The target is an ATP-dependent DNA ligase from Actinoplanes nipponensis, possibly just one domain of it.

Target sequence: MPMDAAPGPAFVLHDHRKPRPHFDLRLEQDGVLRSWALPRGLPTDPARNRLAIAVPDHALDHLTYTDADKFIADIGWWQEEDSNERRLLFTLHGRVAARRYALIHTDGTSWLAHLTKDQPAA

Starting nanobody, numbered sequentially along the chain: DVQLQESGGGLVQAGGSLRLSCAASGSISSFAAMGWWRQAPGKEREFVARIFKIGVIQLADSVKGRFTISIDSAENTLALQMNRLKPEDTAVYYCFAIGKKKYWGQGTQVTVSS

Modelled complex:
């Protein structure tokens, strides 16, 4: 039974400087970290989607990996709200806020990241 | 391979306290996270608490204010302090750790009588 406030699988958002500044979103799913590179980070405006590029999975211990060029921008748990073969709707429960997004597959490794208009209460 | 062993389970009256410990075969500082899940008879496994290596803690709403998760680096153990126990806390409690993959302990029984 999914509990509304019960933490689930982990996520991390890495702030990564190489080869060029970007963010990496990693979601724990099926024993790995399913990952997307986000050249401009997660969207902050429901009217303005951002590019997400699917990249290879990482092992779970990458959740807390850091180095001189990679830092943790946010970490917590995530909740799948809905999905199909082209779209993942989910909520990231980070350090201070929960934010609901969609990742929408467009072509090949290209996806769009969308901040939904409707957001969970604080 | 990593092995986890829980201890501290048992029978306790409602309103009482119990402290669970989880020992790991390797250094717990190498894990990205450790935590506790529980499973009551006939129910699916339920998240209880997690602590990330960087100190971020998560608790299920049902245990907030009653349970505390901590790491004792000197003892190389994970602990779960359970206060104000209720009959609905009755379950087998499993330690887990997140390393290269997720590892689970064998479980320890907690029974809360009314």
């Amino acid at each position: 039974m999914p509990m509304d406030a019960a933490p689930g699988p982990a996520f991390v958002l890495h702030d990564h400087r190489k080869p060029r500044p970007h963010f990496d979103l990693r979601l724990e799913q099926d024993g790995v970290l399913r990952s997307w590179a986000l050249p401009r980070g997660l969207p902050t405006d429901p009217a303005r989607n951002r590019l997400a590029i699917a990249v290879p999975d990482h092992a779970l211990d990458h959740l807390t990996y850091t180095d001189a060029d990679k830092f943790i921008a946010d970490i917590g748990w995530w909740q799948e709200e809905d999905s199909n073969e082209r779209r993942l709707l989910f909520t990231l429960h980070g350090r201070v806020a929960a934010r609901r997004y969609a990742l929408i597959h467009t072509d090949g490794t290209s996806w769009l990241a969308h901040l939904t208009k409707d957001q969970p209460a604080a | 391979d990593v092995q986890l062993q829980e201890s501290g389970g048992g029978l306790v009256q409602a309103g009482g306290s119990l402290r669970l410990s989880c020992a790991a075969s390797g250094s717990i500082s190498s894990f990205a996270a450790m935590g506790w899940w529980r499973q009551a008879p006939g129910k699916e496994r339920e998240f209880v608490a997690r602590i990330f290596k960087i100190g971020v803690i998560q608790l299920a709403d049902s245990v907030k204010g009653r349970f505390t998760i901590s790491i004792d680096s000197a003892e190389n153990t994970l602990a779960l302090q359970m206060n104000r126990l209720k009959p609905e806390d009755t379950a087998v409690y499993y330690c887990f750790a997140i390393g290269k993959k997720k590892y689970w302990g064998q479980g320890t029984q907690v029974t809360v009588s009314s």

All structures and binding outcomes here are computed, and none has been checked by experiment.

Is the nanobody likely to gain or lose affinity on mutating phenylalanine 52 to glutamate and glycine 99 to leucine?

Prediction: Likely to lose a great deal. In CDR2, Phe52 lies against the target's Ala10, Ile75 and Gly76, while Gly99 in CDR3 makes a backbone hydrogen bond with the target's Asp61. The mutant cannot be placed reliably. A charge on that nonpolar patch may be costly, but either mutation could be responsible.

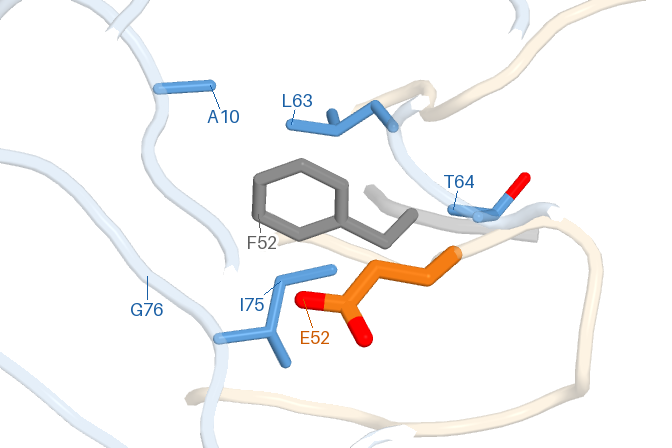
Phenylalanine 52 to glutamate near the target's Ala10, Ile75 and Gly76, with the old side chain gray, the new one orange and target residues blue. In every panel, a dashed line is a polar contact in that particular model; the text counts only contacts that most of the models share.

Would you expect isoleucine 54 to methionine, with leucine 59 to asparagine, to keep, gain or lose binding?

Prediction: Likely to keep it. Both sit in CDR2. Met54 trades the target's Ile72 for Thr64 and Ile75, apparently an even exchange, and Asn59 gives up only a glancing contact with its Pro7. The starting design remains the incumbent, the best so far.

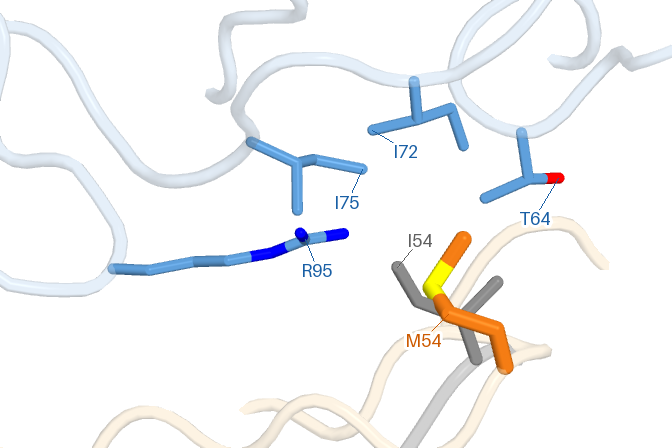
Isoleucine 54 to methionine beside the target's Thr64, Ile72 and Ile75.

Does binding get worse or better with alanine 32 to serine?

Prediction: Worse, most likely. Ala32 in CDR1 rests on the target's Asp61 and Thr64. Serine hydrogen-bonds to Thr64 and the Asp61 backbone but stops packing against Asp61. The new bonds may not repay the cost of taking a hydroxyl out of water.

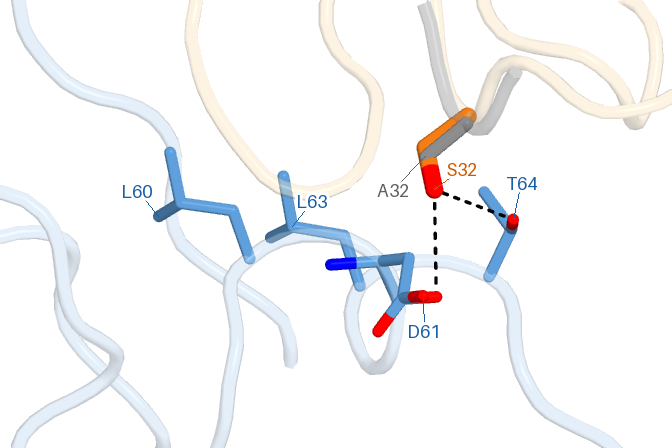
Alanine 32 to serine beside the target's Asp61 and Thr64.

Is affinity likely to rise or fall with arginine 50 to aspartate and lysine 100 to threonine?

Prediction: Likely to fall sharply. Arg50 in CDR2 hydrogen-bonds to the target's Gly8 backbone and leans on Ala10, and Lys100 in CDR3 pairs backbones with the target's Leu60. No dependable pose emerges. Aspartate cannot copy arginine's reach or hydrogen-bond donation, a plausible cause that this pair does not isolate.

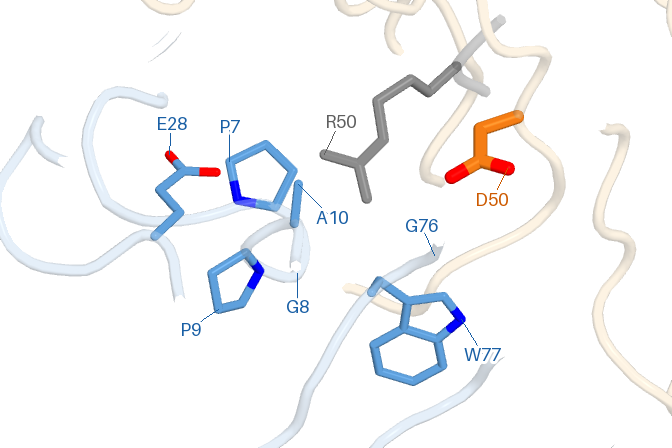
Arginine 50 to aspartate near the target's Gly8, Pro9 and Ala10.

Should glycine 99 to proline, with lysine 100 to leucine, keep, gain or lose binding?

Prediction: Likely to lose heavily. The original residues bond backbone to backbone with the target's Asp61 and Leu60, and the mutant finds no convincing placement. Proline lacks an amide hydrogen and restricts the loop, which could disrupt this pairing, though leucine may contribute.

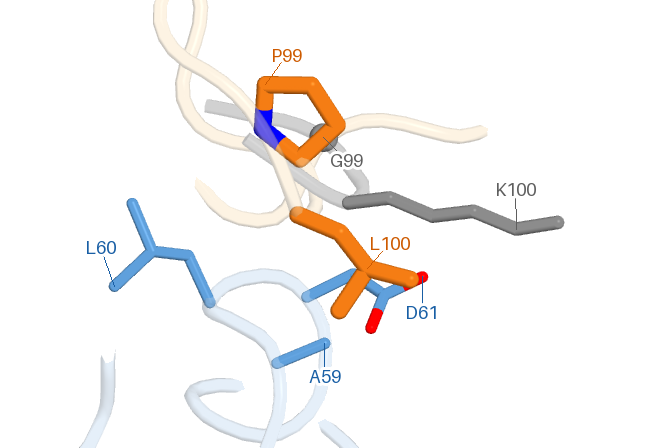
Glycine 99 to proline and lysine 100 to leucine, laid onto the earlier design's pose by the target's Ala59, Leu60 and Asp61.

Can you tell whether binding worsens or improves with isoleucine 98 to phenylalanine and glycine 99 to alanine?

Prediction: Much worse, most likely. Ile98 in CDR3 nestles against the target's Leu60 and Leu63, next to Gly99's bond with Asp61. The mutant's pose is uncertain. A rigid ring may fit poorly here, but its effect cannot be separated from alanine's.

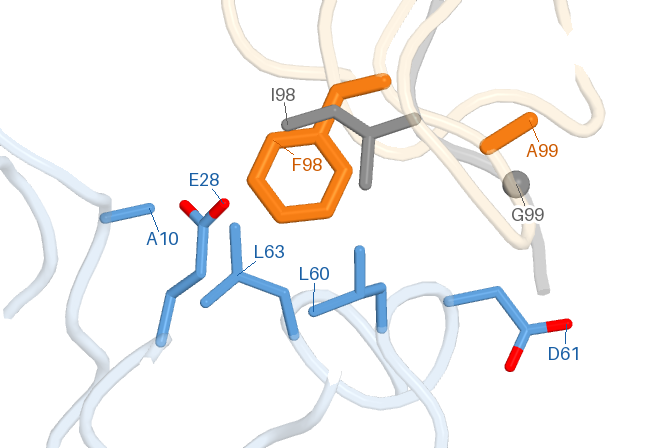
Isoleucine 98 to phenylalanine and glycine 99 to alanine near the target's Leu60, Asp61 and Leu63.

Is the lysine 53 to serine mutant likely to gain or lose affinity?

Prediction: Likely to lose affinity. Lys53 in CDR2 only brushes the target's Thr64. Serine hydrogen-bonds to it, and neighboring Ile54 adds contacts with Thr64 and Ile75. These gains leave the decline unexplained.

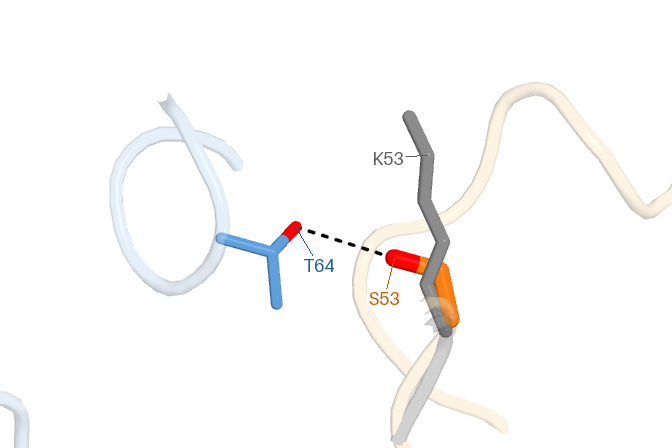
Lysine 53 to serine beside the target's Thr64.

Is isoleucine 54 to threonine expected to keep, gain or lose binding?

Prediction: Likely to keep it. Packing against the target's Ile72 gives way to light touches on Thr64, Ile72 and Ile75, suggesting that this position contributes little. The incumbent stays.

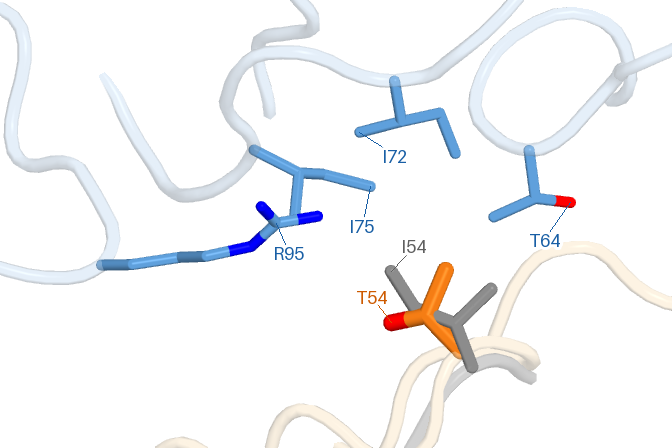
Isoleucine 54 to threonine among the target's Thr64, Ile72 and Ile75.

Does binding get worse or better with leucine 59 to isoleucine and isoleucine 98 to glutamine?

Prediction: Worse, most likely. Ile59 slips off the target's Pro7, and Gln98 leaves its Leu60 and Leu63 to hydrogen-bond with Glu28. Binder Trp37 and Ile54 pick up contacts with Ala5 and Thr64, respectively. Lost hydrophobic packing at 98 is the likelier cause, though unproven.

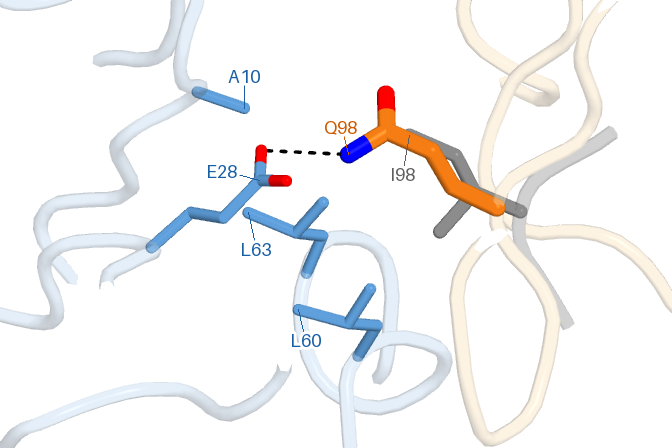
Isoleucine 98 to glutamine near the target's Glu28, Leu60 and Leu63.

Are isoleucine 98 to methionine and glycine 99 to lysine likely to raise or lower affinity?

Prediction: Likely to raise it. Met98 retains the target's Leu63 but not Leu60, Lys99 preserves the backbone bond to Asp61, and binder Lys100 now reaches Ala59. Flexible methionine may suit the leucine surface, and lysine the acidic surroundings, but neither earns the credit alone. Both are carried into a new incumbent.

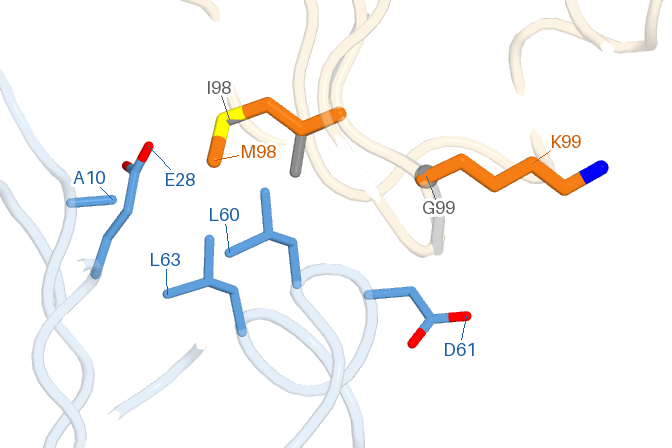
Isoleucine 98 to methionine and glycine 99 to lysine near the target's Leu60, Asp61 and Leu63.

Would you expect glutamine 58 to histidine, with lysine 100 to glutamate, to keep, gain or lose binding?

Prediction: Likely to lose binding. In CDR2, His58 covers the target's Gly76 and Trp77 just as glutamine does. Glu100 keeps the backbone bond to Leu60 but forfeits lysine's Ala59 contact and salt bridge with Asp61. Like charges may repel here, outweighing binder Met98's added contact with Leu60.

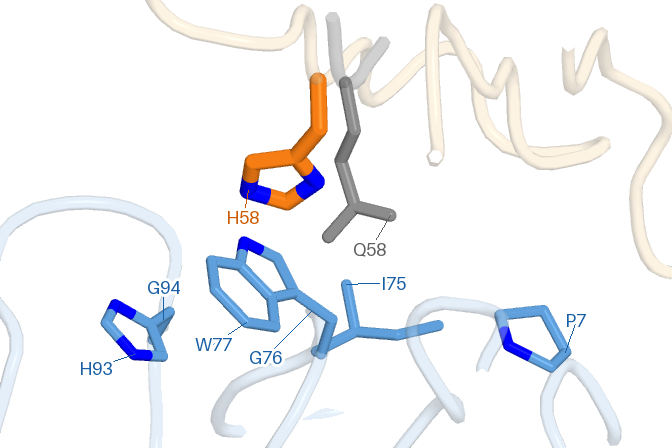
Glutamine 58 to histidine beside the target's Gly76 and Trp77.

Can you tell whether binding worsens or improves with arginine 50 to phenylalanine and phenylalanine 52 to leucine?

Prediction: Far worse, most likely. The mutant has no trustworthy pose. It removes both the donor to the target's Gly8 backbone and the ring covering Ala10, Thr64, Ile75 and Gly76, and either loss could matter.

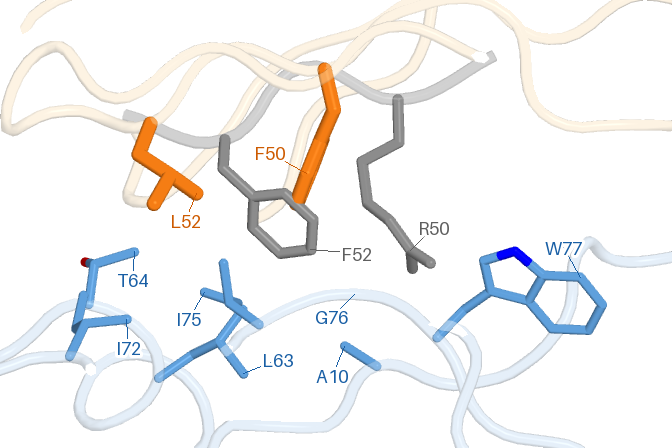
Arginine 50 to phenylalanine and phenylalanine 52 to leucine near the target's Ala10, Ile75 and Gly76.

Is affinity likely to rise or fall with phenylalanine 52 to tyrosine and leucine 59 to valine?

Prediction: Likely to fall steeply. Tyr52 keeps the target's Ile75, gains Leu63 and hydrogen-bonds to the Gly76 backbone, but leaves Ala10 and Thr64. Binder Ala32 loses Thr64, Arg50 loses Ala10, and Met98 shifts from Leu63 to Leu60. Neither residue at 59 makes lasting contact, which points toward tyrosine.

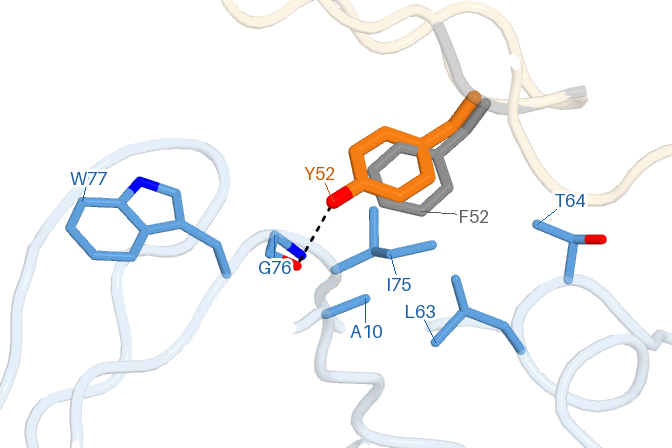
Phenylalanine 52 to tyrosine among the target's Ala10, Leu63, Ile75 and Gly76.

Should phenylalanine 52 to tyrosine on its own keep, gain or lose binding?

Prediction: Likely to lose a great deal. The ring makes the same exchange of contacts, so tyrosine alone suffices for the drop. Accommodating its hydroxyl seems to pull it away from the target's Ala10, despite the hydrogen bond to Gly76.

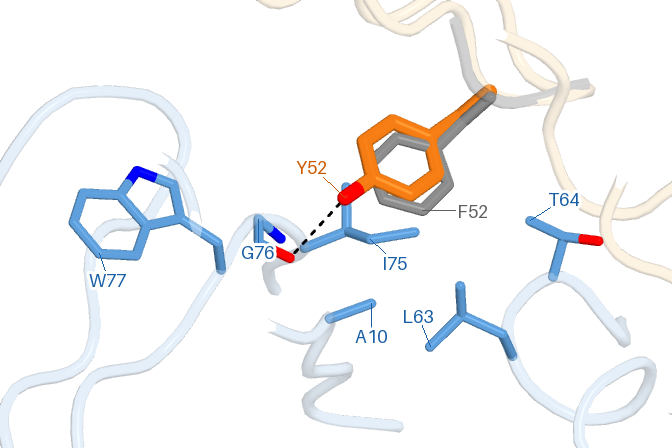
Phenylalanine 52 to tyrosine alone, near the target's Ala10, Thr64, Ile75 and Gly76.

Does binding get worse or better with methionine 98 to arginine?

Prediction: Much worse, most likely. Methionine sits against the target's Leu63, whereas the arginine mutant cannot be positioned with confidence. A bulky charged group probably suits this hydrophobic spot badly, even with the target's Glu28 nearby.

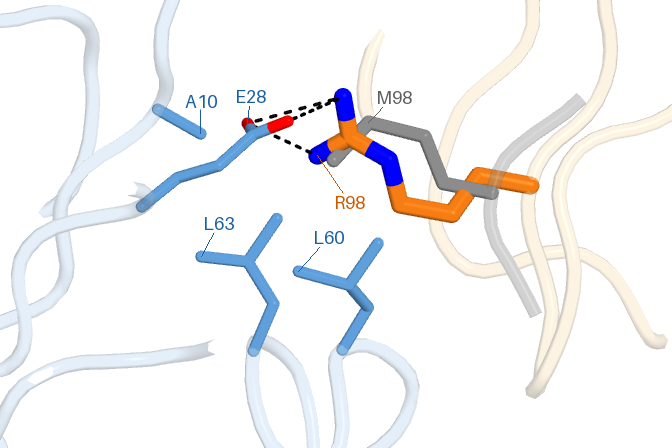
Methionine 98 to arginine near the target's Glu28, Leu60 and Leu63.

Is the arginine 50 to glycine mutant likely to gain or lose affinity?

Prediction: Likely to lose much of it. Glycine abandons the target's Gly8 and Ala10. Binder Phe47 and Phe52 gain Trp77, and Phe52 also gains Leu63, but Phe52 loses Ala10, Gln58 loses Gly76 and Met98 loses Leu63. Arginine thus appears to hold the surrounding interface in register.

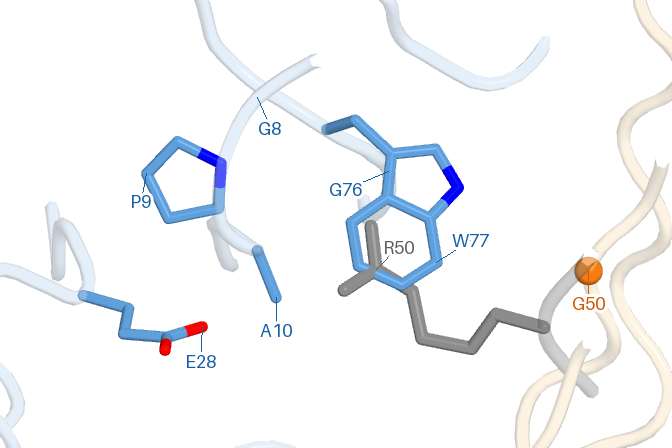
Arginine 50 to glycine near the target's Gly8, Ala10 and Trp77.

Is alanine 32 to glutamate, with glutamine 58 to phenylalanine, expected to keep, gain or lose binding?

Prediction: Likely to gain binding. Glu32 still packs against the target's Asp61, adds Leu63 and hydrogen-bonds to Thor64's side chain and backbone. Phe58 extends coverage from Gly76 and Trp77 to His93 and Gly94, as a broad ring can. Neighboring contacts shuffle, and binder Lys99's backbone bond to Asp61 is among the losses. Either mutation may drive the gain, and both join the incumbent.

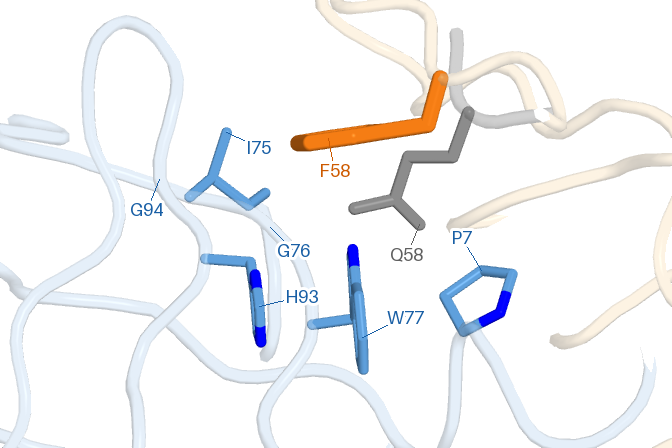
Glutamine 58 to phenylalanine beside the target's Gly76, Trp77, His93 and Gly94.

Can you tell whether binding worsens or improves with isoleucine 54 to valine and lysine 102 to glutamine?

Prediction: Far worse, most likely. Val54 moves from the target's Ile72 and Ile75 to Thr64. In CDR3, Gln102 drops lysine's salt bridge with the target's Glu28, and Met98 loses Leu63. Given the earlier tolerance at 54, losing Glu28 is the stronger suspect.

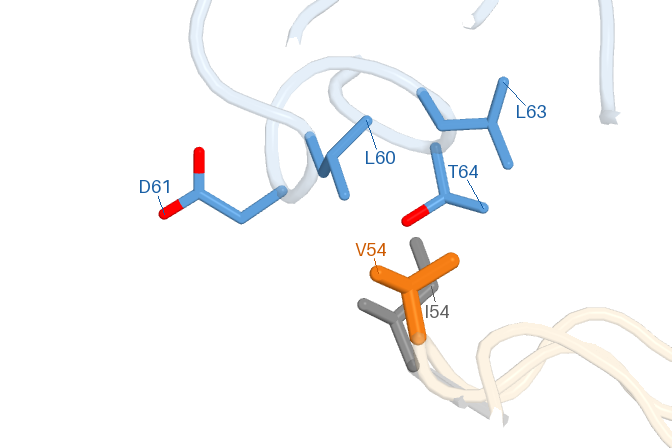
Isoleucine 54 to valine, with the old binder laid onto the new pose near the target's Leu60, Asp61, Leu63 and Thr64.

Is lysine 102 to tyrosine likely to raise or lower affinity?

Prediction: Likely to raise it. Tyrosine replaces the salt bridge with both a hydrogen bond and packing against the target's Glu28. Binder Lys99 recovers its backbone bond to Asp61, and framework Trp104 gains the target's Met3. Engaging Glu28 apparently needs no positive charge. This mutant becomes the incumbent.

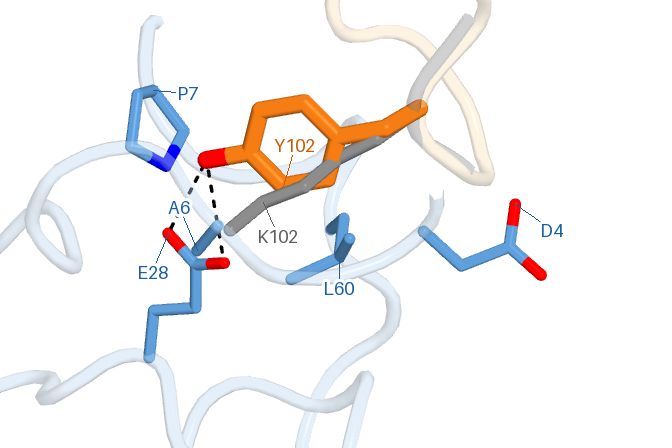
Lysine 102 to tyrosine near the target's Asp4, Pro7 and Glu28.

The best design overall carries Glu32, Phe58, Met98, Lys99 and Tyr102. It is predicted to bind far better than the starting nanobody, with a confidently modelled interface.

Final sequence: DVQLQESGGGLVQAGGSLRLSCAASGSISSFEAMGWWRQAPGKEREFVARIFKIGVIFLADSVKGRFTISIDSAENTLALQMNRLKPEDTAVYYCFAMKKKYYWGQGTQVTVSS

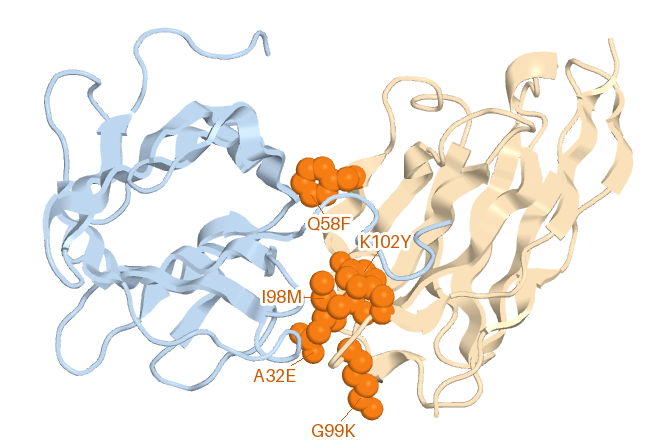
The final complex, with the target pale blue, the binder pale orange and side chains that differ from the start as orange spheres.

The predictions favor a binder anchored by Arg50 on the target's Gly8 backbone and by Phe52 on its Ala10, Leu63, Ile75 and Gly76. In CDR3 they favor a flexible hydrophobic residue at 98 against Leu63, a backbone bond from 99 to Asp61, lysine at 100 beside that same acid, and tyrosine at 102 on Glu28. Glu32 on the target's Thr64 and Phe58 on its Trp77 and His93 are favored as a pair, while binder position 54 accepts some variety.

They argue against removing Arg50, adding a hydroxyl to Phe52, putting arginine at 98 or placing serine at 32 or 53. Less certainly, they disfavor glutamine at 98 or 102, proline at 99 and an acid at 100. An extra hydrogen bond is seldom predicted to help when it comes at the expense of packing.